Side-chain swaps in a nanobody against a Bacteroidota N-acetyltransferase

The target is an N-acetyltransferase from Bacteroidota: MAKTSTPAPAELTELPLMDEKTTRQFVLKVGDQRARIEYDHQGDRIFLTRTDVPKQLADCDAHRVLTEKTLSHVEAQKLKLIPLCPKVKDFLRQNPAWQRLLLKGVQLR

The starting nanobody, numbered sequentially rather than by an antibody scheme: QVQLQESGGGLVQAGGSLRLSCAASRSISSFFETNWYRQPPGMQRELVATITMIGLTDYADSVKGRFTISRDRARNTVYLQMNSLKPEDTGVYYCNANELVKDDDEVYQYWGQGTQVTVSS

Predicted structure:
């Protein structure tokens, strides 16, 4: 993969998080690739249901940046988080400060 | 409020199969996550398999390819199909469900009583 199609971490951080409400997903568009987290929004609660990071983006920080931007958005919207996706659960285990967003009683296994 | 009843455990030879059932006392449509755990003799309880409300499944590495979690919403039952059983699969298997009641501020967690699985060599 050419270097221009695998951007440096600083370039990823500058990309906007897109909220595609029709398909219920947050998207980080990196060139012609889409890293995304599917959600279900119910009142003041949000379920993060599935993470899809294309193989073309596996060797860059796209997953971390997508997840951090998603969690920042959840916090900014004052939503309570219920993670169903294993990748988001793993991220929360590795970055425990973000667990402040969890709806009371949610357990990470 | 919800009772979970496991069944299907027993004694089986290595290489054999068992199917565990976890029957709920009411509809499972509000369970956003249902899990199977196991507790081997003298060890801590460990997660074996998960099924989410959208049908996403996940497994412990030790059981991938051998165990399958599934559900039947019409029967309010979650299953664990266990194939190619090994002596190290021996333990008490527990069903666990996590429910978000509409408009509630917290998750409710339910546990079954457990069913013994013994795999002899």
């Amino acid at each position: 993969m050419a270097k221009t199609s695998t951007p440096a971490p600083a370039e990823l951080t500058e990309l906007p998080l897109m909220d595609e409400k029709t398909t219920r997903q947050f998207v980080l568009k990196v060139g012609d690739q889409r890293a995304r987290i599917e959600y279900d929004h119910q009142g003041d609660r949000i379920f993060l249901t599935r993470t899809d990071v294309p193989k073309q983006l596996a060797d860059c920080d796209a997953h971390r940046v997508l997840t951090e931007k998603t969690l920042s958005h959840v916090e900014a919207q004052k939503l309570k988080l219920i993670p169903l996706c294993p990748k988001v659960k793993d991220f929360l285990r590795q970055n425990p400060a973000w667990q402040r967003l969890l709806l009371k009683g949610v357990q990470l296994r | 409020q919800v009772q979970l009843q496991e069944s299907g455990g027993g004694l089986v030879q290595a290489g054999g199969s068992l199917r565990l059932s976890c029957a709920a006392s009411r509809s499972i449509s509000s369970f956003f996550e249902t899990n199977w755990y196991r507790q081997p003799p003298g060890m801590q309880r460990e997660l074996v398999a998960t099924i989410t409300m959208i049908g996403l499944t996940d497994y412990a590495d030790s059981v991938k390819g051998r165990f399958t979690i599934s559900r039947d919403r019409a029967r309010n039952t979650v299953y664990l199909q266990m194939n190619s059983l090994k002596p190290e699969d021996t333990g008490v298997y527990y069903c666990n469900a996590n429910e978000l009641v509409k408009d509630d501020d917290e998750v409710y967690q339910y546990w079954g009583q457990g069913t013994q699985v013994t795999v002899s060599s």

Every structure and outcome here comes from computed predictions of the interface, with no affinity measured.

The first design makes the swap Q109P in CDR3 and ranks lower than the starting nanobody. The binder's Gln109 only grazes the target's Gln107, yet with proline the complex cannot be modelled reliably. So light a contact explains little, though proline also restricts the backbone and removes its NH. The start remains the incumbent, the design to beat.

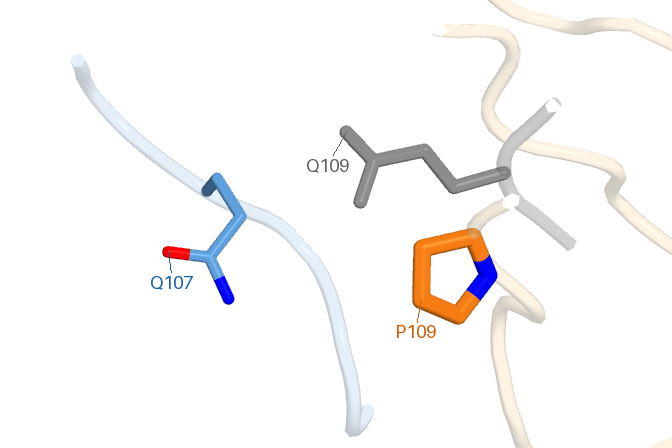
Q109P beside target Gln107, with the old side chain gray, the new one orange and target residues blue, as in all the close-ups. Only one of the repeated predictions is pictured each time, with dashes for its possible hydrogen bonds; the text goes by what most predictions agree on, which may be fewer bonds.

E33G, in CDR1, underperforms badly in silico. The binder's Glu33 forms a salt bridge with Lys89, on a target helix, and the glycine variant has no dependable binding mode. Glycine removes the charge and loosens the backbone, so this stretch of the target probably needs an acidic partner.

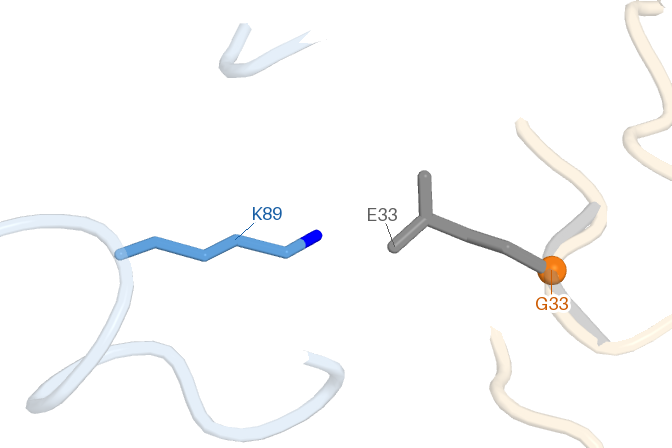
E33G near target Lys89, with the variant laid onto the earlier design's pose.

With Q109L, predicted affinity decreases. Again the faint touch on the target's Gln107 gives way to an uncertain placement. Leucine lacks proline's backbone constraints, so the simpler inference from both swaps is that binder position 109 prefers a polar side chain.

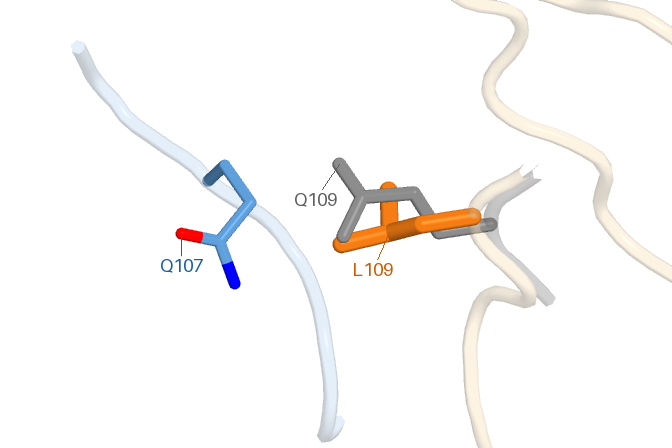
Q109L shown with target Gln107.

F32Y, in CDR1, ranks level with the incumbent and is not kept. The binder's Phe32 lies against a hydrophobic patch formed by the target's Phe47, Ile82 and Leu84. Tyrosine holds the latter two but loses Phe47, while contact with Leu84 passes from the binder's Met53 to its Ile54. The added hydroxyl seems to be accommodated without any benefit.

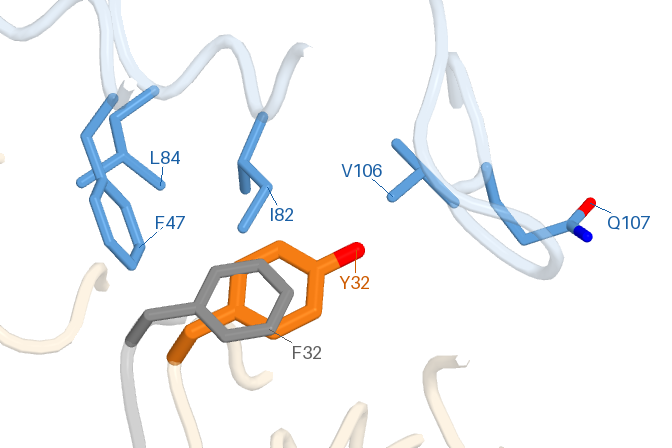
F32Y among target Phe47, Ile82, Leu84, Val106 and Gln107.

Pairing D58F in CDR2 with V107G in CDR3 gives a design that is far inferior by the score. In the incumbent, Asp58 rests on the target's Pro86, while Val107 makes a backbone-to-backbone hydrogen bond with the target's Lys104 and leans on Gly105 and Val106. The variant cannot be placed with confidence. Added bulk at 58 or a floppier backbone at 107 could be responsible, and the pair does not separate them.

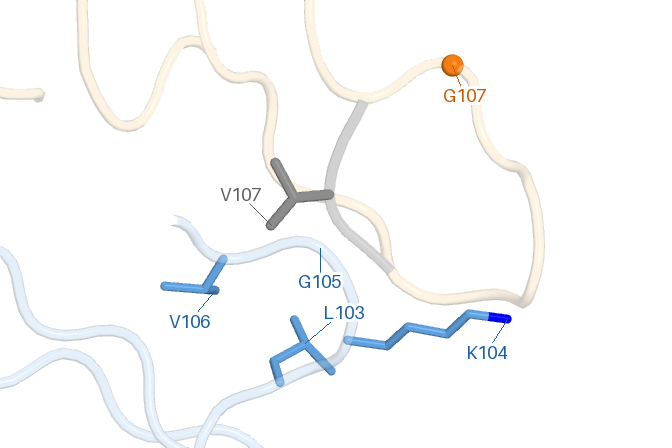
V107G near target Leu103, Lys104, Gly105 and Val106, with the variant laid onto the earlier design's pose.

D105V, in CDR3, ranks much worse. The binder's Asp105 has a salt bridge to the target's Lys80, and with valine the predicted arrangement becomes unreliable. The lost charge may matter in this setting, or a branched hydrophobic residue may suit the loop poorly.

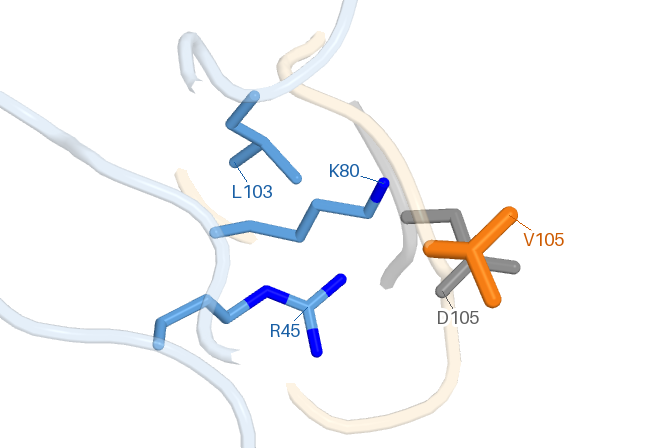
D105V with target Arg45, Lys80 and Leu103.

The CDR2 swap M53P underperforms the incumbent in silico. The binder's Met53 reaches the target's Phe47 and Leu84, whereas the proline design yields no trustworthy complex. Proline probably lacks the reach to cover that patch and may also distort the loop.

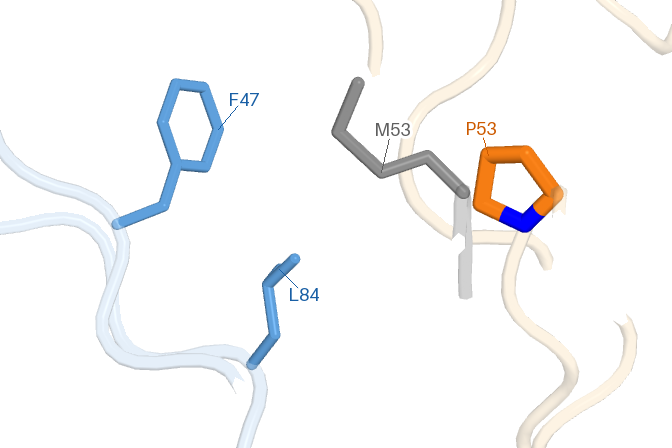
M53P next to target Phe47 and Leu84.

With M53F, predicted affinity increases sharply. Phenylalanine keeps methionine's contacts with the target's Phe47 and Leu84 and extends to Thr49. A broad, rigid ring plausibly covers this strand surface better than a thin, flexible chain. This design becomes the incumbent.

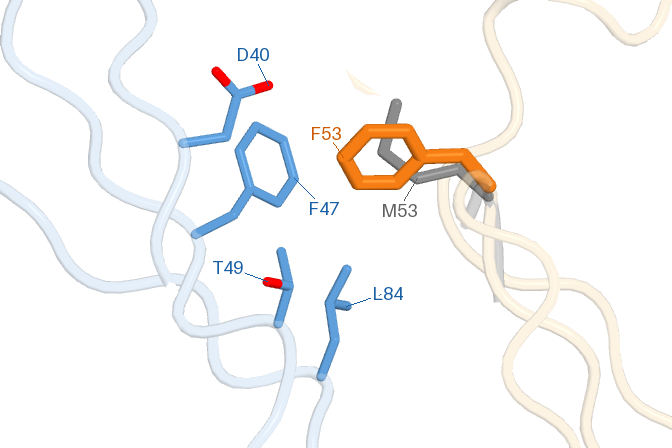
M53F with target Asp40, Phe47, Thr49 and Leu84.

F53Q ranks lower. Glutamine retains the target's Leu84 but gives up Phe47 and Thr49, and a new contact between the binder's Val107 and the target's Val106 does not compensate. A polar amide appears to be a poor cover for a largely hydrophobic surface, so Phe53 stays.

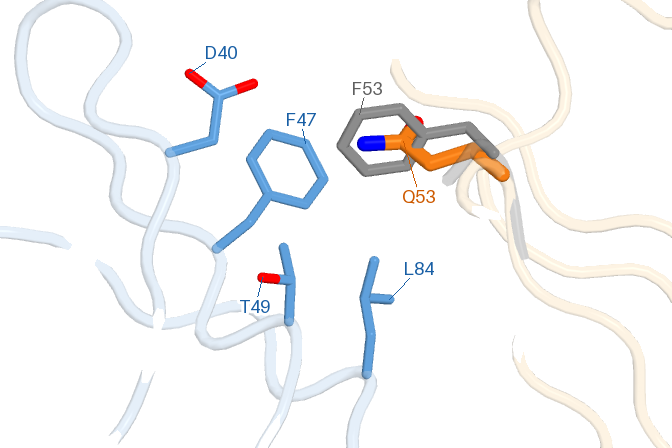
F53Q with target Asp40, Phe47, Thr49 and Leu84.

Q109E is superior by the score. In the current incumbent, the binder's Gln109 hydrogen-bonds to the target's Gln107, and glutamate instead forms a salt bridge with the target's Arg109. The binder's framework Trp111 also settles against that arginine, and its Val107 picks up the target's Val106. Glutamate is nearly the same shape as glutamine, so charge is the likely cause, consistent with the poor showing of nonpolar residues here. Glu109 joins Phe53 in the new incumbent.

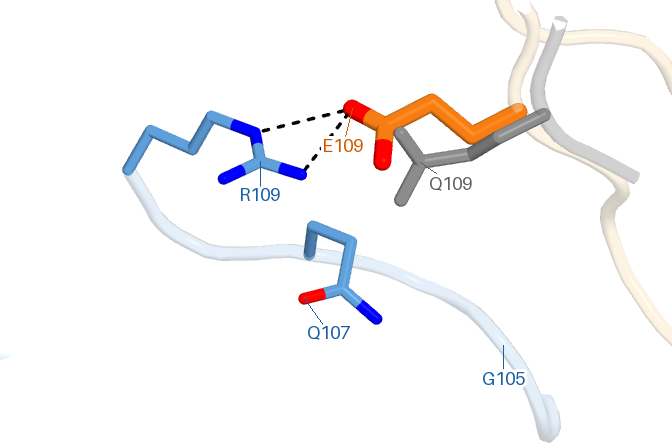
Q109E with target Gly105, Gln107 and Arg109.

For F32M, predicted affinity decreases. Methionine still meets the target's Phe47 and Ile82 but loses Leu84. Since tyrosine was tolerated, this binder position seems to favor an aromatic ring over hydrophobicity alone.

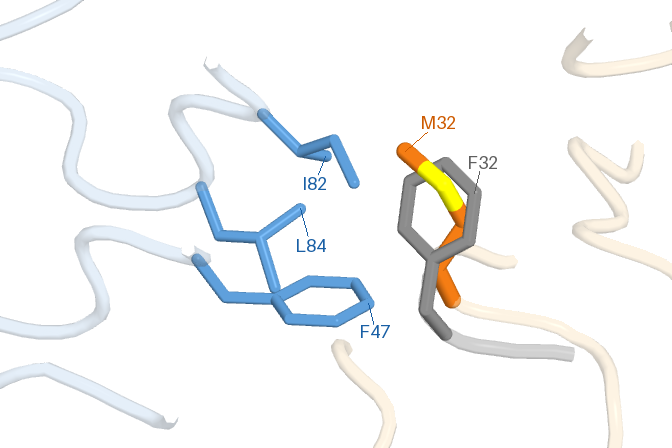
F32M against target Phe47, Ile82 and Leu84.

E33D ranks far below the incumbent. The binder's Glu33 now lies along the target's Leu84 as well as pairing with Lys89, and the aspartate design has no well-defined binding mode. The charge is unchanged but the side chain is one methylene shorter. Together with the glycine result, this suggests that the carboxylate needs glutamate's full reach.

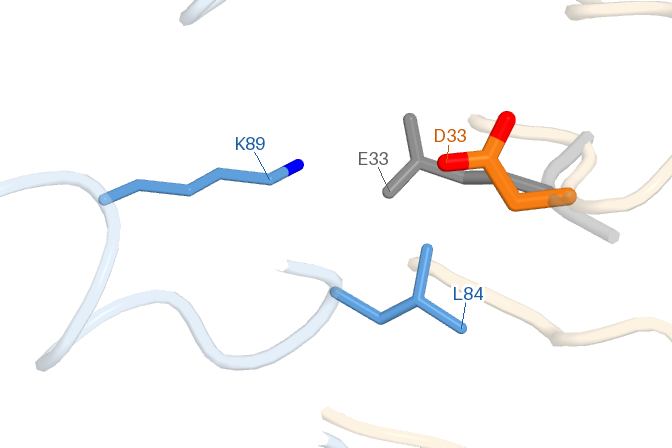
E33D with target Leu84 and Lys89.

L56R, in CDR2, leaves predicted affinity about the same and is not adopted. The binder's Leu56 rests against the target's Arg50, and arginine does too, while bringing like charges close together. Its long aliphatic stem may replace leucine's contact well enough to offset any repulsion.

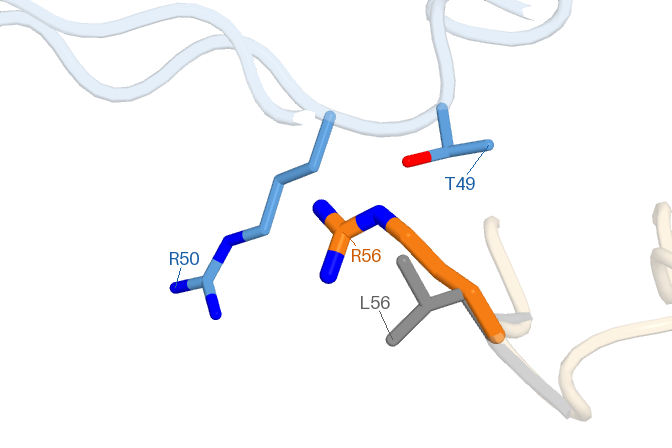
L56R beside target Thr49 and Arg50.

D104E, in CDR3, is essentially tied by the score. Both versions of the binder residue hydrogen-bond through the backbone to the target's Arg45, which may explain why side-chain length makes so little difference. The incumbent keeps Asp104.

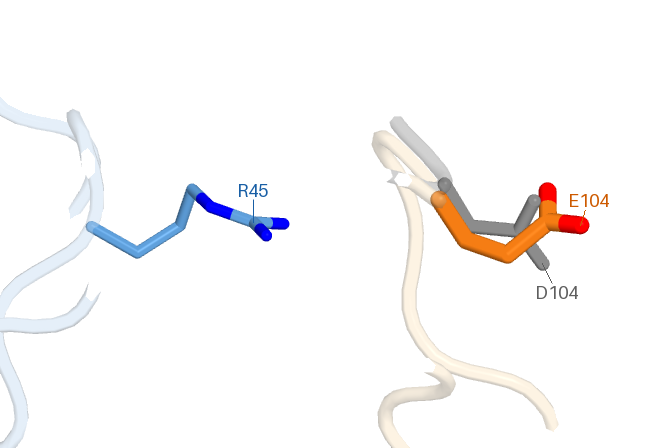
D104E beside target Arg45.

T52S in CDR2 together with L100I in CDR3 underperforms by a wide margin in silico. Serine only skims the target's Leu84, where threonine sat firmly, while isoleucine keeps leucine's contacts with the target's Phe47 and Leu103. The binder's Asp105 even gains a salt bridge to the target's Arg45 and contact with Lys80, and its Val107 reaches Leu103, but these additions do not rescue the design. Losing threonine's methyl group is one candidate cause, although altered branching at 100 cannot be excluded.

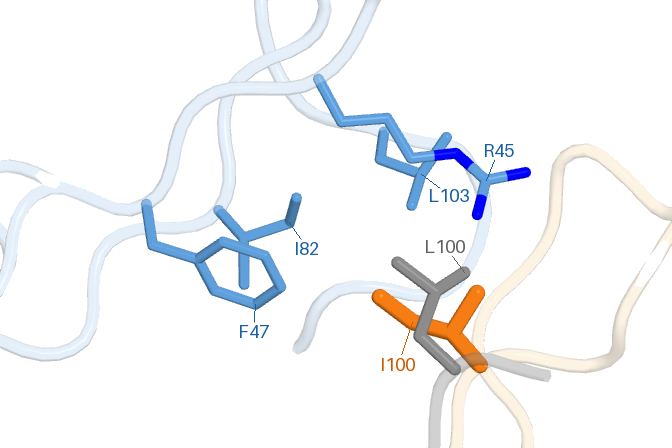
L100I with target Arg45, Phe47, Ile82 and Leu103.

The CDR3 pair E106D and V107I ranks worse. The binder's Glu106 lies along the target's Lys104 and forms a salt bridge with it, whereas aspartate finds no lasting partner. Isoleucine at 107 touches the target's Leu103 and Val106 but loses Gly105 and the backbone hydrogen bond to Lys104. Elsewhere, the binder's Leu56, Leu100 and Trp111 let go of the target's Arg50, Leu103 and Arg109 respectively, though its Tyr37 gains a hydrogen bond to Arg109. These conservative swaps seem to shift the loop's fit, and neither can be blamed alone.

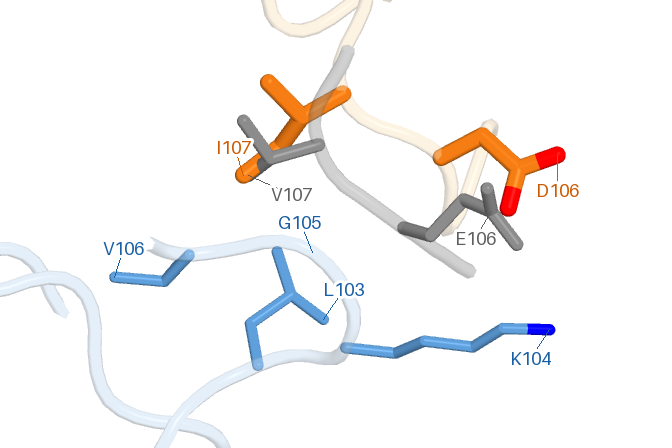
V107I and E106D with target Leu103, Lys104, Gly105 and Val106.

F53A causes a large decrease in predicted affinity. In this incumbent the binder's Phe53 spans the target's Asp40, Phe47, Thr49 and Leu84, and alanine holds none of them consistently. The binder's Leu56 also loses the target's Arg50, and its Leu100 loses Leu103. The ring therefore appears to help seat other parts of the interface as well as covering its own patch.

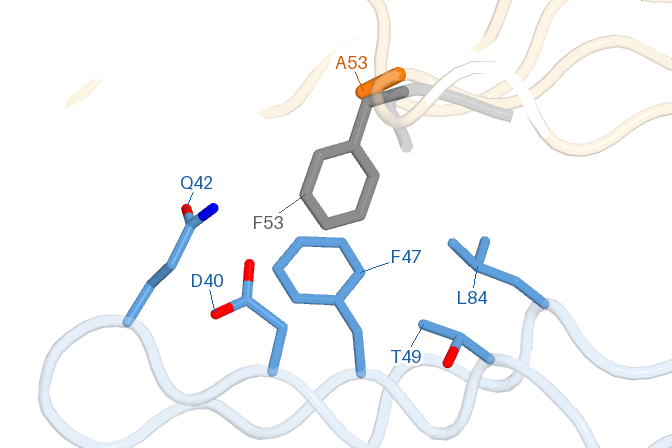
F53A with target Asp40, Gln42, Phe47, Thr49 and Leu84.

Combining T52I with L56R in CDR2 outperforms the incumbent in silico. Isoleucine keeps threonine's contact with the target's Leu84 and adds Thr49, while the binder's Arg56 lies against the target's Arg50 as leucine did. The binder's Leu100 loses the target's Phe47. Because L56R alone was neutral on the same incumbent, the larger hydrophobic residue at 52 is the likelier source of the gain, though the swaps could cooperate. Both are carried forward.

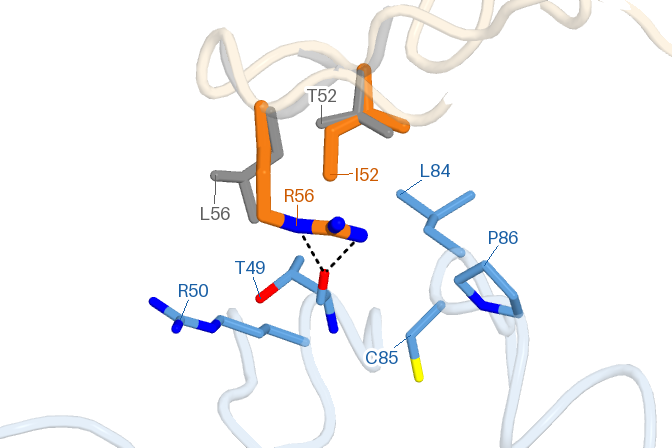
L56R and T52I with target Thr49, Arg50, Leu84, Cys85 and Pro86.

F32Y with D105A ranks about even, so the incumbent stands. Tyrosine here keeps phenylalanine's contacts with the target's Phe47, Ile82 and Leu84. The binder's Asp105 by now only brushes the target's Arg45, Leu103 and Lys104, and alanine does likewise, while the binder's Val107 gains Leu103. An acid at 105 thus looks dispensable in this setting, and the earlier valine result may reflect branching or the different interface of the starting design.

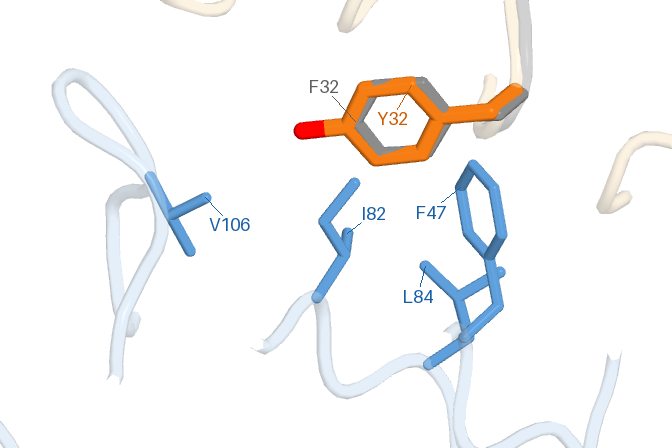
F32Y with target Phe47, Ile82, Leu84 and Val106.

The best design overall carries T52I, M53F, L56R and Q109E. It ranks far higher than the start and has a confidently predicted interface: QVQLQESGGGLVQAGGSLRLSCAASRSISSFFETNWYRQPPGMQRELVATIIFIGRTDYADSVKGRFTISRDRARNTVYLQMNSLKPEDTGVYYCNANELVKDDDEVYEYWGQGTQVTVSS

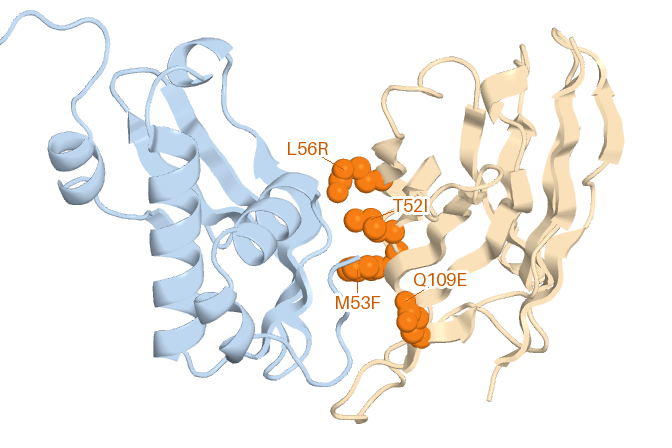
The whole final complex, with the target pale blue, the binder pale orange and side chains that differ from the start as orange spheres.

For this target, the predictions favor generous hydrophobic cover over its Phe47, Thr49, Ile82 and Leu84. On the binder, that means phenylalanine at 53, an aromatic ring at 32 and probably isoleucine at 52. Small, polar or proline residues at 53 are best avoided, as is methionine at 32.

Around that patch, the predictions favor acids long enough to reach the target's basic residues: binder Glu33 for Lys89, Glu109 for Arg109 and, on less direct evidence, Glu106 for Lys104. Shortening or removing the side chain at 33 is especially costly, and proline or leucine at 109 is disfavored. The binder's Val107 is worth keeping for its backbone pairing with the target's Lys104, although it was only changed alongside other swaps. There is more latitude at binder position 56, which takes leucine or arginine, and at 104, which takes either acid. Position 105 accepts alanine in the final setting, but valine there warrants caution.